User: The target is a DUF551 domain-containing protein from the Rhizobium/Agrobacterium group.

Target sequence: MTDITKAAKKLIDCVEFDMNGAGGKGGNGGLLSDTTLRAAHDLRVIMSREAVSAWKTMDTAPRNGTVIQAWHTVHKCPISILWNEQGHDFNGETLHWFERSYTTVWPEHVFSHWMPLPSQPMTKGGAA

Starting nanobody, numbered sequentially along the chain: QVQLVESGGGLVQPGGSLRLSCAASGFTVGDDDMTWVRQAPGKGPEWIATINYGGTIYYADSTKGRFTISRDNAKNTLYLQMTSLKPEDTALYYCARMEYDEELLIYRIYRGPGTQVTVSS

Folding the sequences together gives this model.
Amino acid sequence: MTDITKAAKKLIDCVEFDMNGAGGKGGNGGLLSDTTLRAAHDLRVIMSREAVSAWKTMDTAPRNGTVIQAWHTVHKCPISILWNEQGHDFNGETLHWFERSYTTVWPEHVFSHWMPLPSQPMTKGGAA
Amino acid sequence: QVQLVESGGGLVQPGGSLRLSCAASGFTVGDDDMTWVRQAPGKGPEWIATINYGGTIYYADSTKGRFTISRDNAKNTLYLQMTSLKPEDTALYYCARMEYDEELLIYRIYRGPGTQVTVSS
């Protein structure tokens, strides 16, 4: 669970307690408690940090065959790549970063940063 | 139209030999970096050998001393002579033309459909 998701869930729980209490007892009569205000502040702080960047430096990129997005510094675009342990030698240098089709390979220095691929989209059932 | 067509694969016993051929058309084999790559089922591609434009030859450690790359410019054909074959050499073998794209700073690998080599008792 991401930091944003945890903080948002905490805020929701606090609001629900302010409205209804625990098991329908207690609460804050629908007014915002200090606990709820602190949860809202904490979420705002986390959201500000997440807006900076999800990109990580290439030295931290997984070299296990996981497909990642990597930032190509010359063309200024993300490219989906994966590490092939066997690699391909060219003029005495082994290159490991391949496109998924294994027909294109890059030297690592063209990439500055990486991030994970986004989660799979939720599949809407077209057929019941 | 650029084409590469591999041939010469088949079933061979351990310790045996095979010679693979790659007929090229639409370009001259001697003008480009040419390579052999193999791929076993469920694995990523494995580079085997390259003969570059200037005639310099490189081999992967796994096949060095057992495999020999060569070319015949008159026939526009690339060869891979394989000896002392082992079951782990079982794979689909591709010849490929390599291109360096200066604008994208990448190496592109243009390969043929491949020829199957199976090393089994």
């Amino acid at each position: 669970m991401t930091d944003i998701t945890k903080a948002a869930k905490k805020l929701i729980d606090c609001v629900e307690f302010d409205m209804n209490g625990a098991g329908g007892k207690g609460g804050n009569g629908g007014l915002l408690s200090d606990t709820t205000l602190r949860a809202a502040h904490d979420l705002r702080v986390i959201m500000s940090r997440e807006a900076v960047s999800a990109w990580k430096t290439m030295d931290t990129a997984p070299r296990n065959g996981t497909v990642i997005q990597a930032w190509h510094t010359v063309h200024k675009c993300p490219i989906s790549i994966l590490w092939n342990e066997q690699g391909h030698d060219f003029n005495g240098e082994t290159l490991h970063w391949f496109e998924r089709s294994y027909t294109t390979v890059w030297p690592e220095h063209v990439f500055s940063h990486w991030m994970p691929l986004p989660s799979q989209p939720m599949t809407k059932g077209g057929a019941a | 139209q650029v084409q590469l067509v591999e041939s010469g694969g088949g079933l061979v016993q351990p310790g045996g030999s095979l010679r693979l051929s790659c007929a090229a058309s639409g370009f001259t084999v001697g003008d480009d970096d040419m390579t052999w790559v193999r791929q076993a089922p469920g694995k990523g591609p494995e580079w085997i050998a390259t003969i570059n434009y200037g005639g310099t030859i490189y081999y992967a450690d796994s096949t060095k001393g057992r495999f020999t790359i060569s070319r015949d410019n008159a026939k526009n054909t690339l060869y891979l002579q394989m000896t002392s074959l082992k079951p782990e050499d079982t794979a689909l073998y591709y010849c490929a033309r390599m291109e360096y794209d200066e604008e994208l700073l990448i190496y592109r690998i243009y390969r043929g459909p491949g020829t199957q080599v199976t090393v089994s008792s």

Reply: Every structure and binding outcome discussed here is computed, not measured.

User: The binder's Y58, in CDR2, rests against target N91. Does the Y58->R variant bind more tightly than the starting design?

Reply: Yes, it is predicted to bind far more tightly, and it becomes the template for further substitutions. R58 keeps the N91 contact and adds a salt bridge to target D89. That charge pairing probably explains the gain, even though binder I109 loses its packing against target T103.

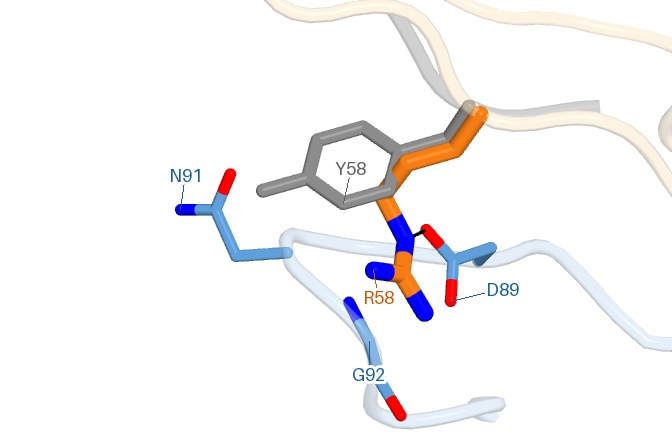
Y58->R beside target D89, N91 and G92, with the old side chain gray, the new one orange and target residues blue. These views use one predicted model apiece and draw its polar contacts as dashes; the text counts only contacts that most of the models share.

User: In CDR3, L104 lies against target H75. Does L104->D leave binding unchanged?

Reply: Yes, predicted binding is about the same, so the template stays. Aspartate only grazes H75, which suggests that leucine's hydrophobic contact there contributes little.

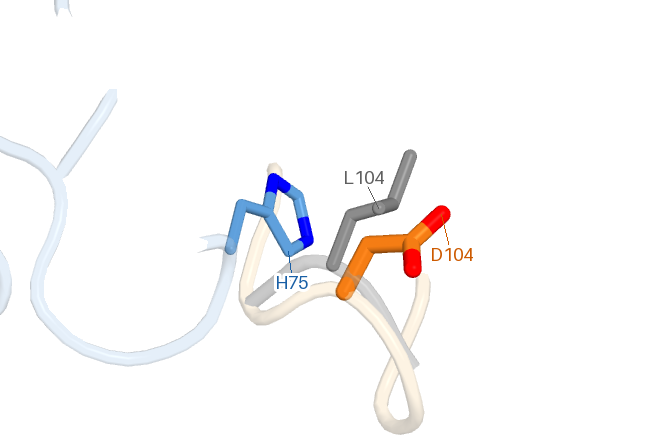
L104->D beside target H75.

User: I109, in CDR3, touches target H88, F90 and V105, and its backbone hydrogen-bonds to that of T103. What does I109->E do to the interaction?

Reply: It loosens the predicted interaction greatly, and I109 stays. No reliable bound arrangement emerges, so the new contacts are unknown. Burying a charge among largely nonpolar side chains is plausibly costly.

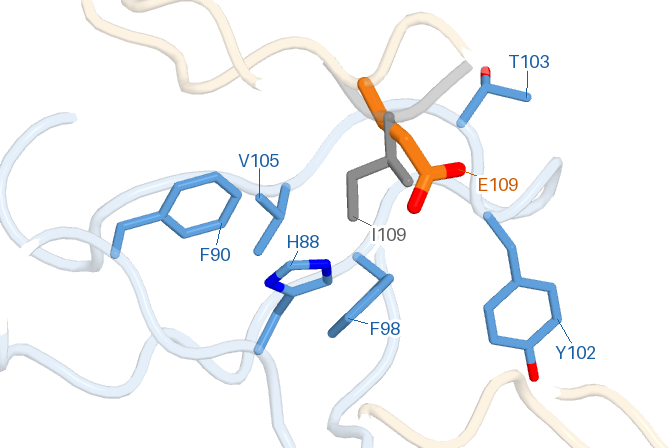
I109->E with target H88, F90, T103 and V105.

User: Binder R58 pairs with target D89 and touches N91. What would you expect from R58->F?

Reply: Expect much weaker binding, so the template keeps arginine. Phenylalanine lies against target D89, N91 and G92 but cannot form a salt bridge. Binder N52 gains a hydrogen bond to N91, and binder I109 packs against target T103, apparently without making up the loss.

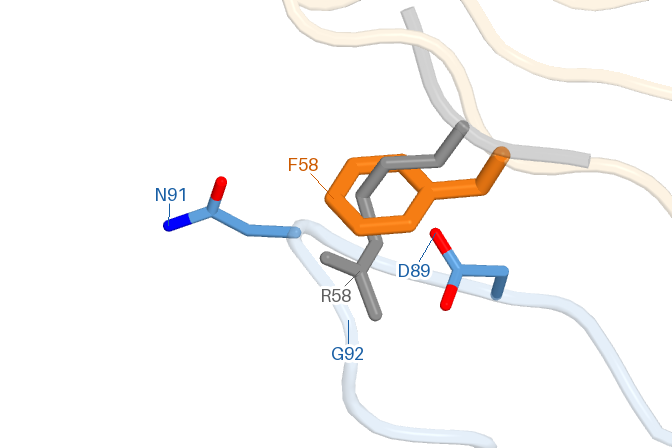
R58->F beside target D89, N91 and G92.

User: Does R58->S, replacing that same salt-bridging arginine with a small polar residue, weaken the interaction?

Reply: Yes, the predicted interaction is far weaker, and R58 stays. Serine hydrogen-bonds to target D89. Binder L105 gains contact with target V74, while binder I109 trades packing against target F90 for T103. Since tyrosine, phenylalanine and serine all trail arginine, its positive charge and reach probably matter.

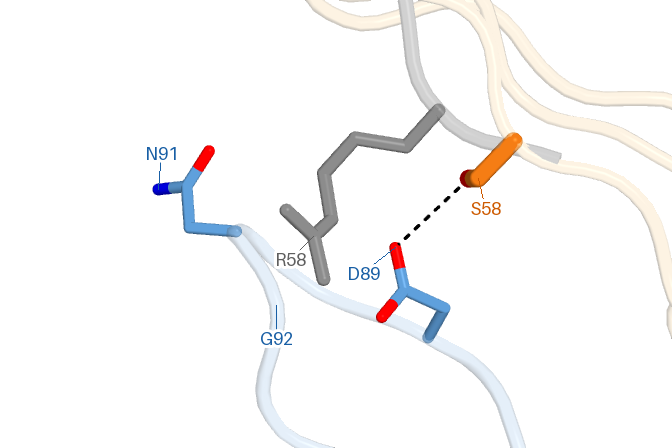
R58->S beside target D89, N91 and G92.

User: If we swap in I109->Q, where the binder's isoleucine meets target H88, F90 and V105, does the binder hold on any differently?

Reply: Yes, it is predicted to lose much of its hold, so the template stands. Glutamine keeps the backbone bond to target T103 and rests against that residue, but loses isoleucine's three partners. Even without a charge, a polar side chain seems ill suited here.

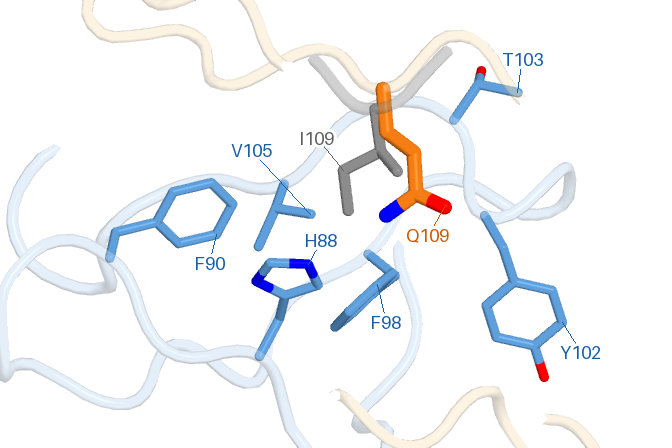
I109->Q with target H88, F90, T103 and V105.

User: I106, in CDR3, only brushes target T104, V105 and W106. Does the I106->A variant bind more tightly than the template?

Reply: Yes, it is predicted to bind more tightly and becomes the template. Alanine settles against W106, and binder L105 reaches target V74, although binder Y107 loses contact with target P107. The smaller side chain may let the loop sit more snugly.

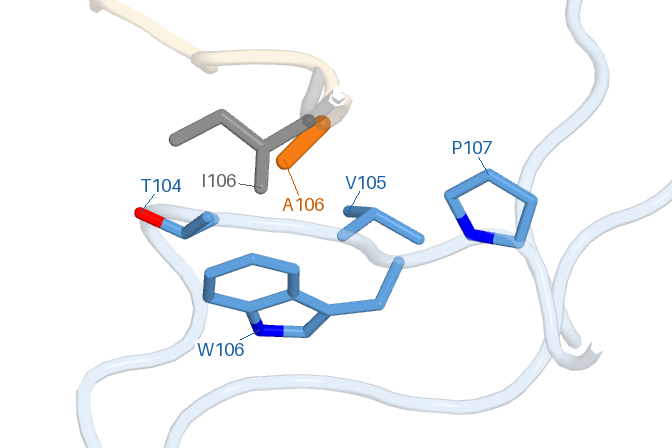
I106->A beside target T104, V105, W106 and P107.

User: Y107, in CDR3, contacts target F90 and L95 and shares a backbone hydrogen bond with V105. Does Y107->V leave binding unchanged?

Reply: Yes, computed binding is roughly unchanged, and Y107 stays. Valine keeps F90 and the backbone bond, and touches V105 instead of L95. Binder Y100 now meets F90, and binder L104 gains a backbone hydrogen bond to target W106. Meanwhile, binder M98 and I109 lose F90 and V105, respectively. These shifts may cancel out.

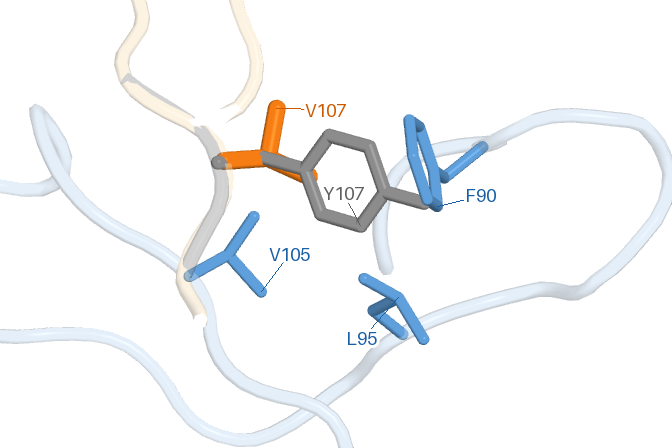
Y107->V beside target F90, L95 and V105.

User: What does Y107->F do, removing the hydroxyl from the binder ring that meets target F90 and L95?

Reply: Nothing notable; the modelled interaction holds, and the template stays. Phenylalanine keeps those contacts and the backbone bond, so the hydroxyl looks dispensable. Elsewhere, binder E46 gains a hydrogen bond to target Q86, and binder R58 loses contact with target G92.

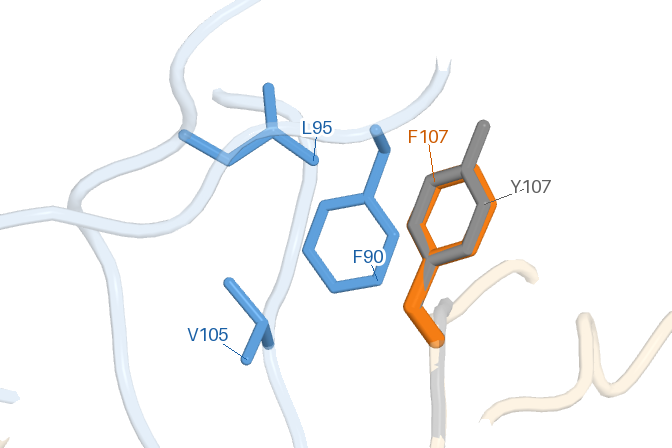
Y107->F beside target F90, L95 and V105.

User: T50, in CDR2, makes only glancing contact with target H88 and D89. What would you expect from T50->S?

Reply: Expect roughly unchanged binding, so T50 remains. Serine is equally peripheral, suggesting that threonine's methyl group adds little. A new contact between binder L105 and target H72 brings no evident benefit.

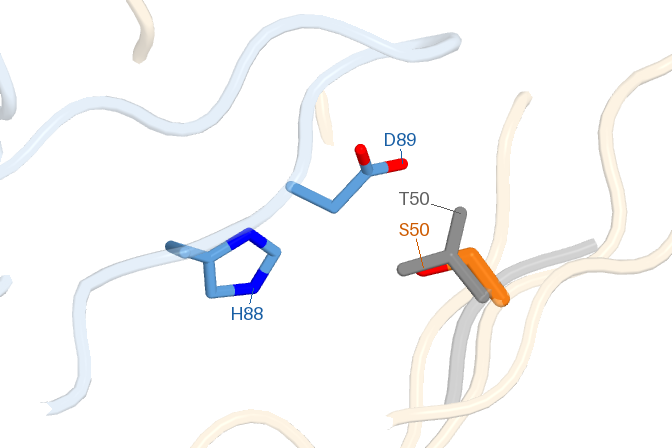
T50->S beside target H88 and D89.

User: M98, in CDR3, leans on target H88 and F90. Does M98->V weaken the interaction?

Reply: No, the predicted interaction tightens, and this variant becomes the template. Valine keeps only F90, and binder R58 loses contact with target G92, so the contacts do not explain the gain. A compact, branched side chain might steady the loop's base.

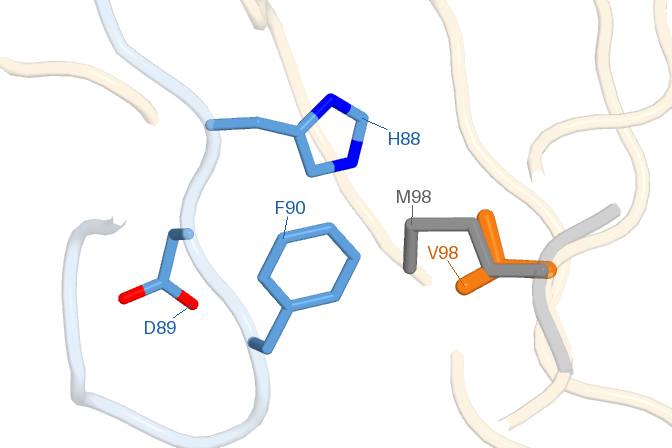
M98->V beside target H88, D89 and F90.

User: Binder Y107 still meets target F90 and L95. If we swap Y107->F into this template, does it hold on any differently?

Reply: Not really; the predicted hold is as before, and tyrosine stays. Phenylalanine preserves that packing and the backbone bond to target V105, again suggesting little role for the hydroxyl.

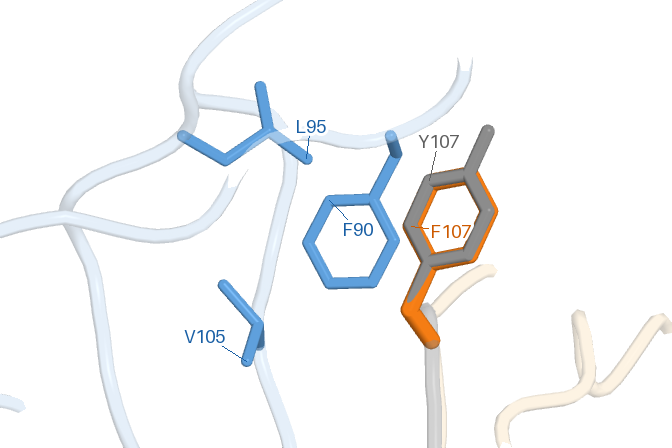
Y107->F with target F90, L95 and V105.

User: Binder I109 now touches target H88, T103 and V105. Does the I109->W variant bind more tightly than the template?

Reply: No, it is predicted to bind far less tightly, so I109 remains. Tryptophan keeps H88 and the backbone bond to T103, and both it and binder P45 reach target F98. However, packing against T103 and V105 disappears, as does binder R108's hydrogen bond to target T104. The ring is probably too bulky for this site.

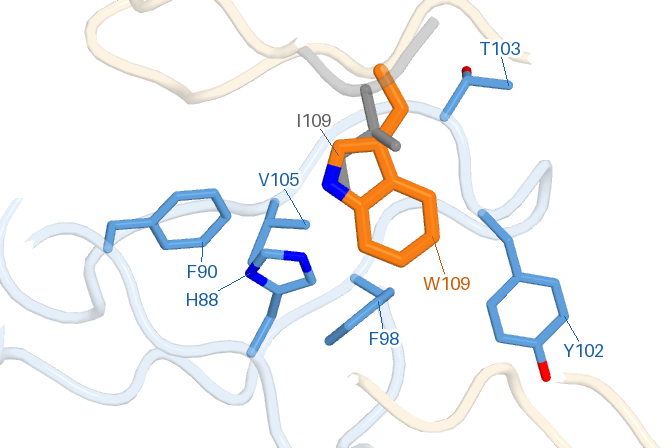
I109->W with target H88, F98, T103 and V105.

User: R108, in CDR3, rests against target T104 and hydrogen-bonds to it. Does R108->L leave binding unchanged?

Reply: Yes, predicted binding is about the same, and R108 stays. Leucine keeps the packing without the hydrogen bond. That bond therefore seems minor, and its loss alone is unlikely to explain the tryptophan result.

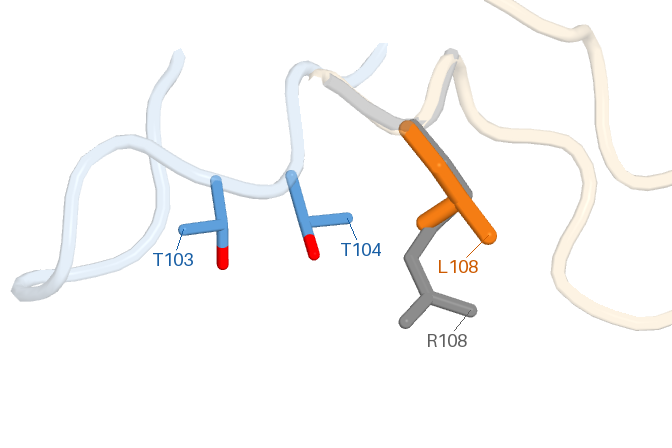
R108->L beside target T103 and T104.

User: What does I109->Q do in this template, where isoleucine contacts target H88, T103 and V105?

Reply: It loosens the predicted interaction, and the template stands. Glutamine retains only the backbone bond to T103. Together with glutamate and tryptophan, this points to a site needing a hydrophobic side chain of moderate size.

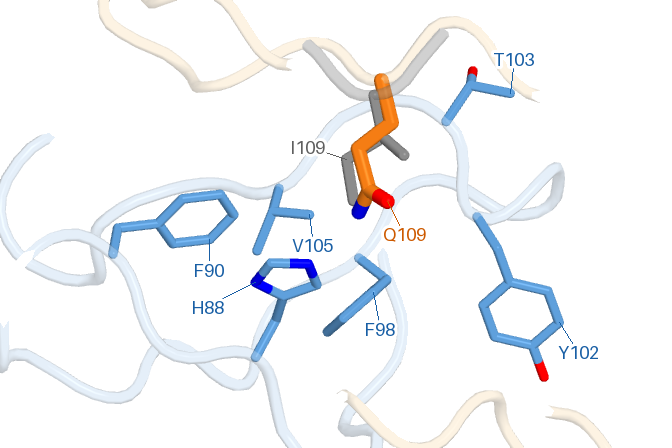
I109->Q beside target H88, T103 and V105.

User: Which design ranks highest overall?

Reply: The one carrying Y58->R, I106->A and M98->V, which is predicted to bind far better than the start.

Its sequence: QVQLVESGGGLVQPGGSLRLSCAASGFTVGDDDMTWVRQAPGKGPEWIATINYGGTIRYADSTKGRFTISRDNAKNTLYLQMTSLKPEDTALYYCARVEYDEELLAYRIYRGPGTQVTVSS

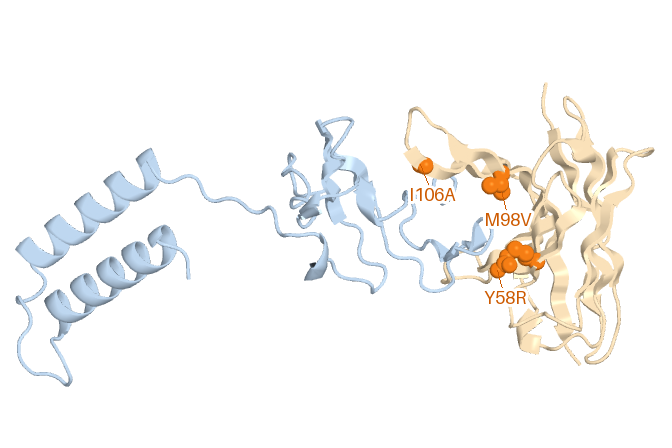
The final complex, with the target pale blue, the binder pale orange and side chains that differ from the start as orange spheres.

User: What does this target want from a binder?

Reply: The predictions favor a CDR3 that pairs backbone to backbone with the target, joining binder 107 to V105 and binder 109 to T103. Framework residues add support, with P45 against target N84 and Y102, E46 against Q86, and W47 against H88 and D89.

Among binder side chains, they favor arginine at 58 to pair with target D89, and isoleucine at 109 to fit against target H88, T103 and V105. Compact nonpolar residues are preferred at 106 and 98: alanine against target W106 and valine against target F90. Binder positions 50, 104, 107 and 108 tolerate the substitutions tried. The predictions argue against losing the positive charge at 58, restoring the larger residues at 98 and 106, or placing a charged, polar or oversized side chain at 109.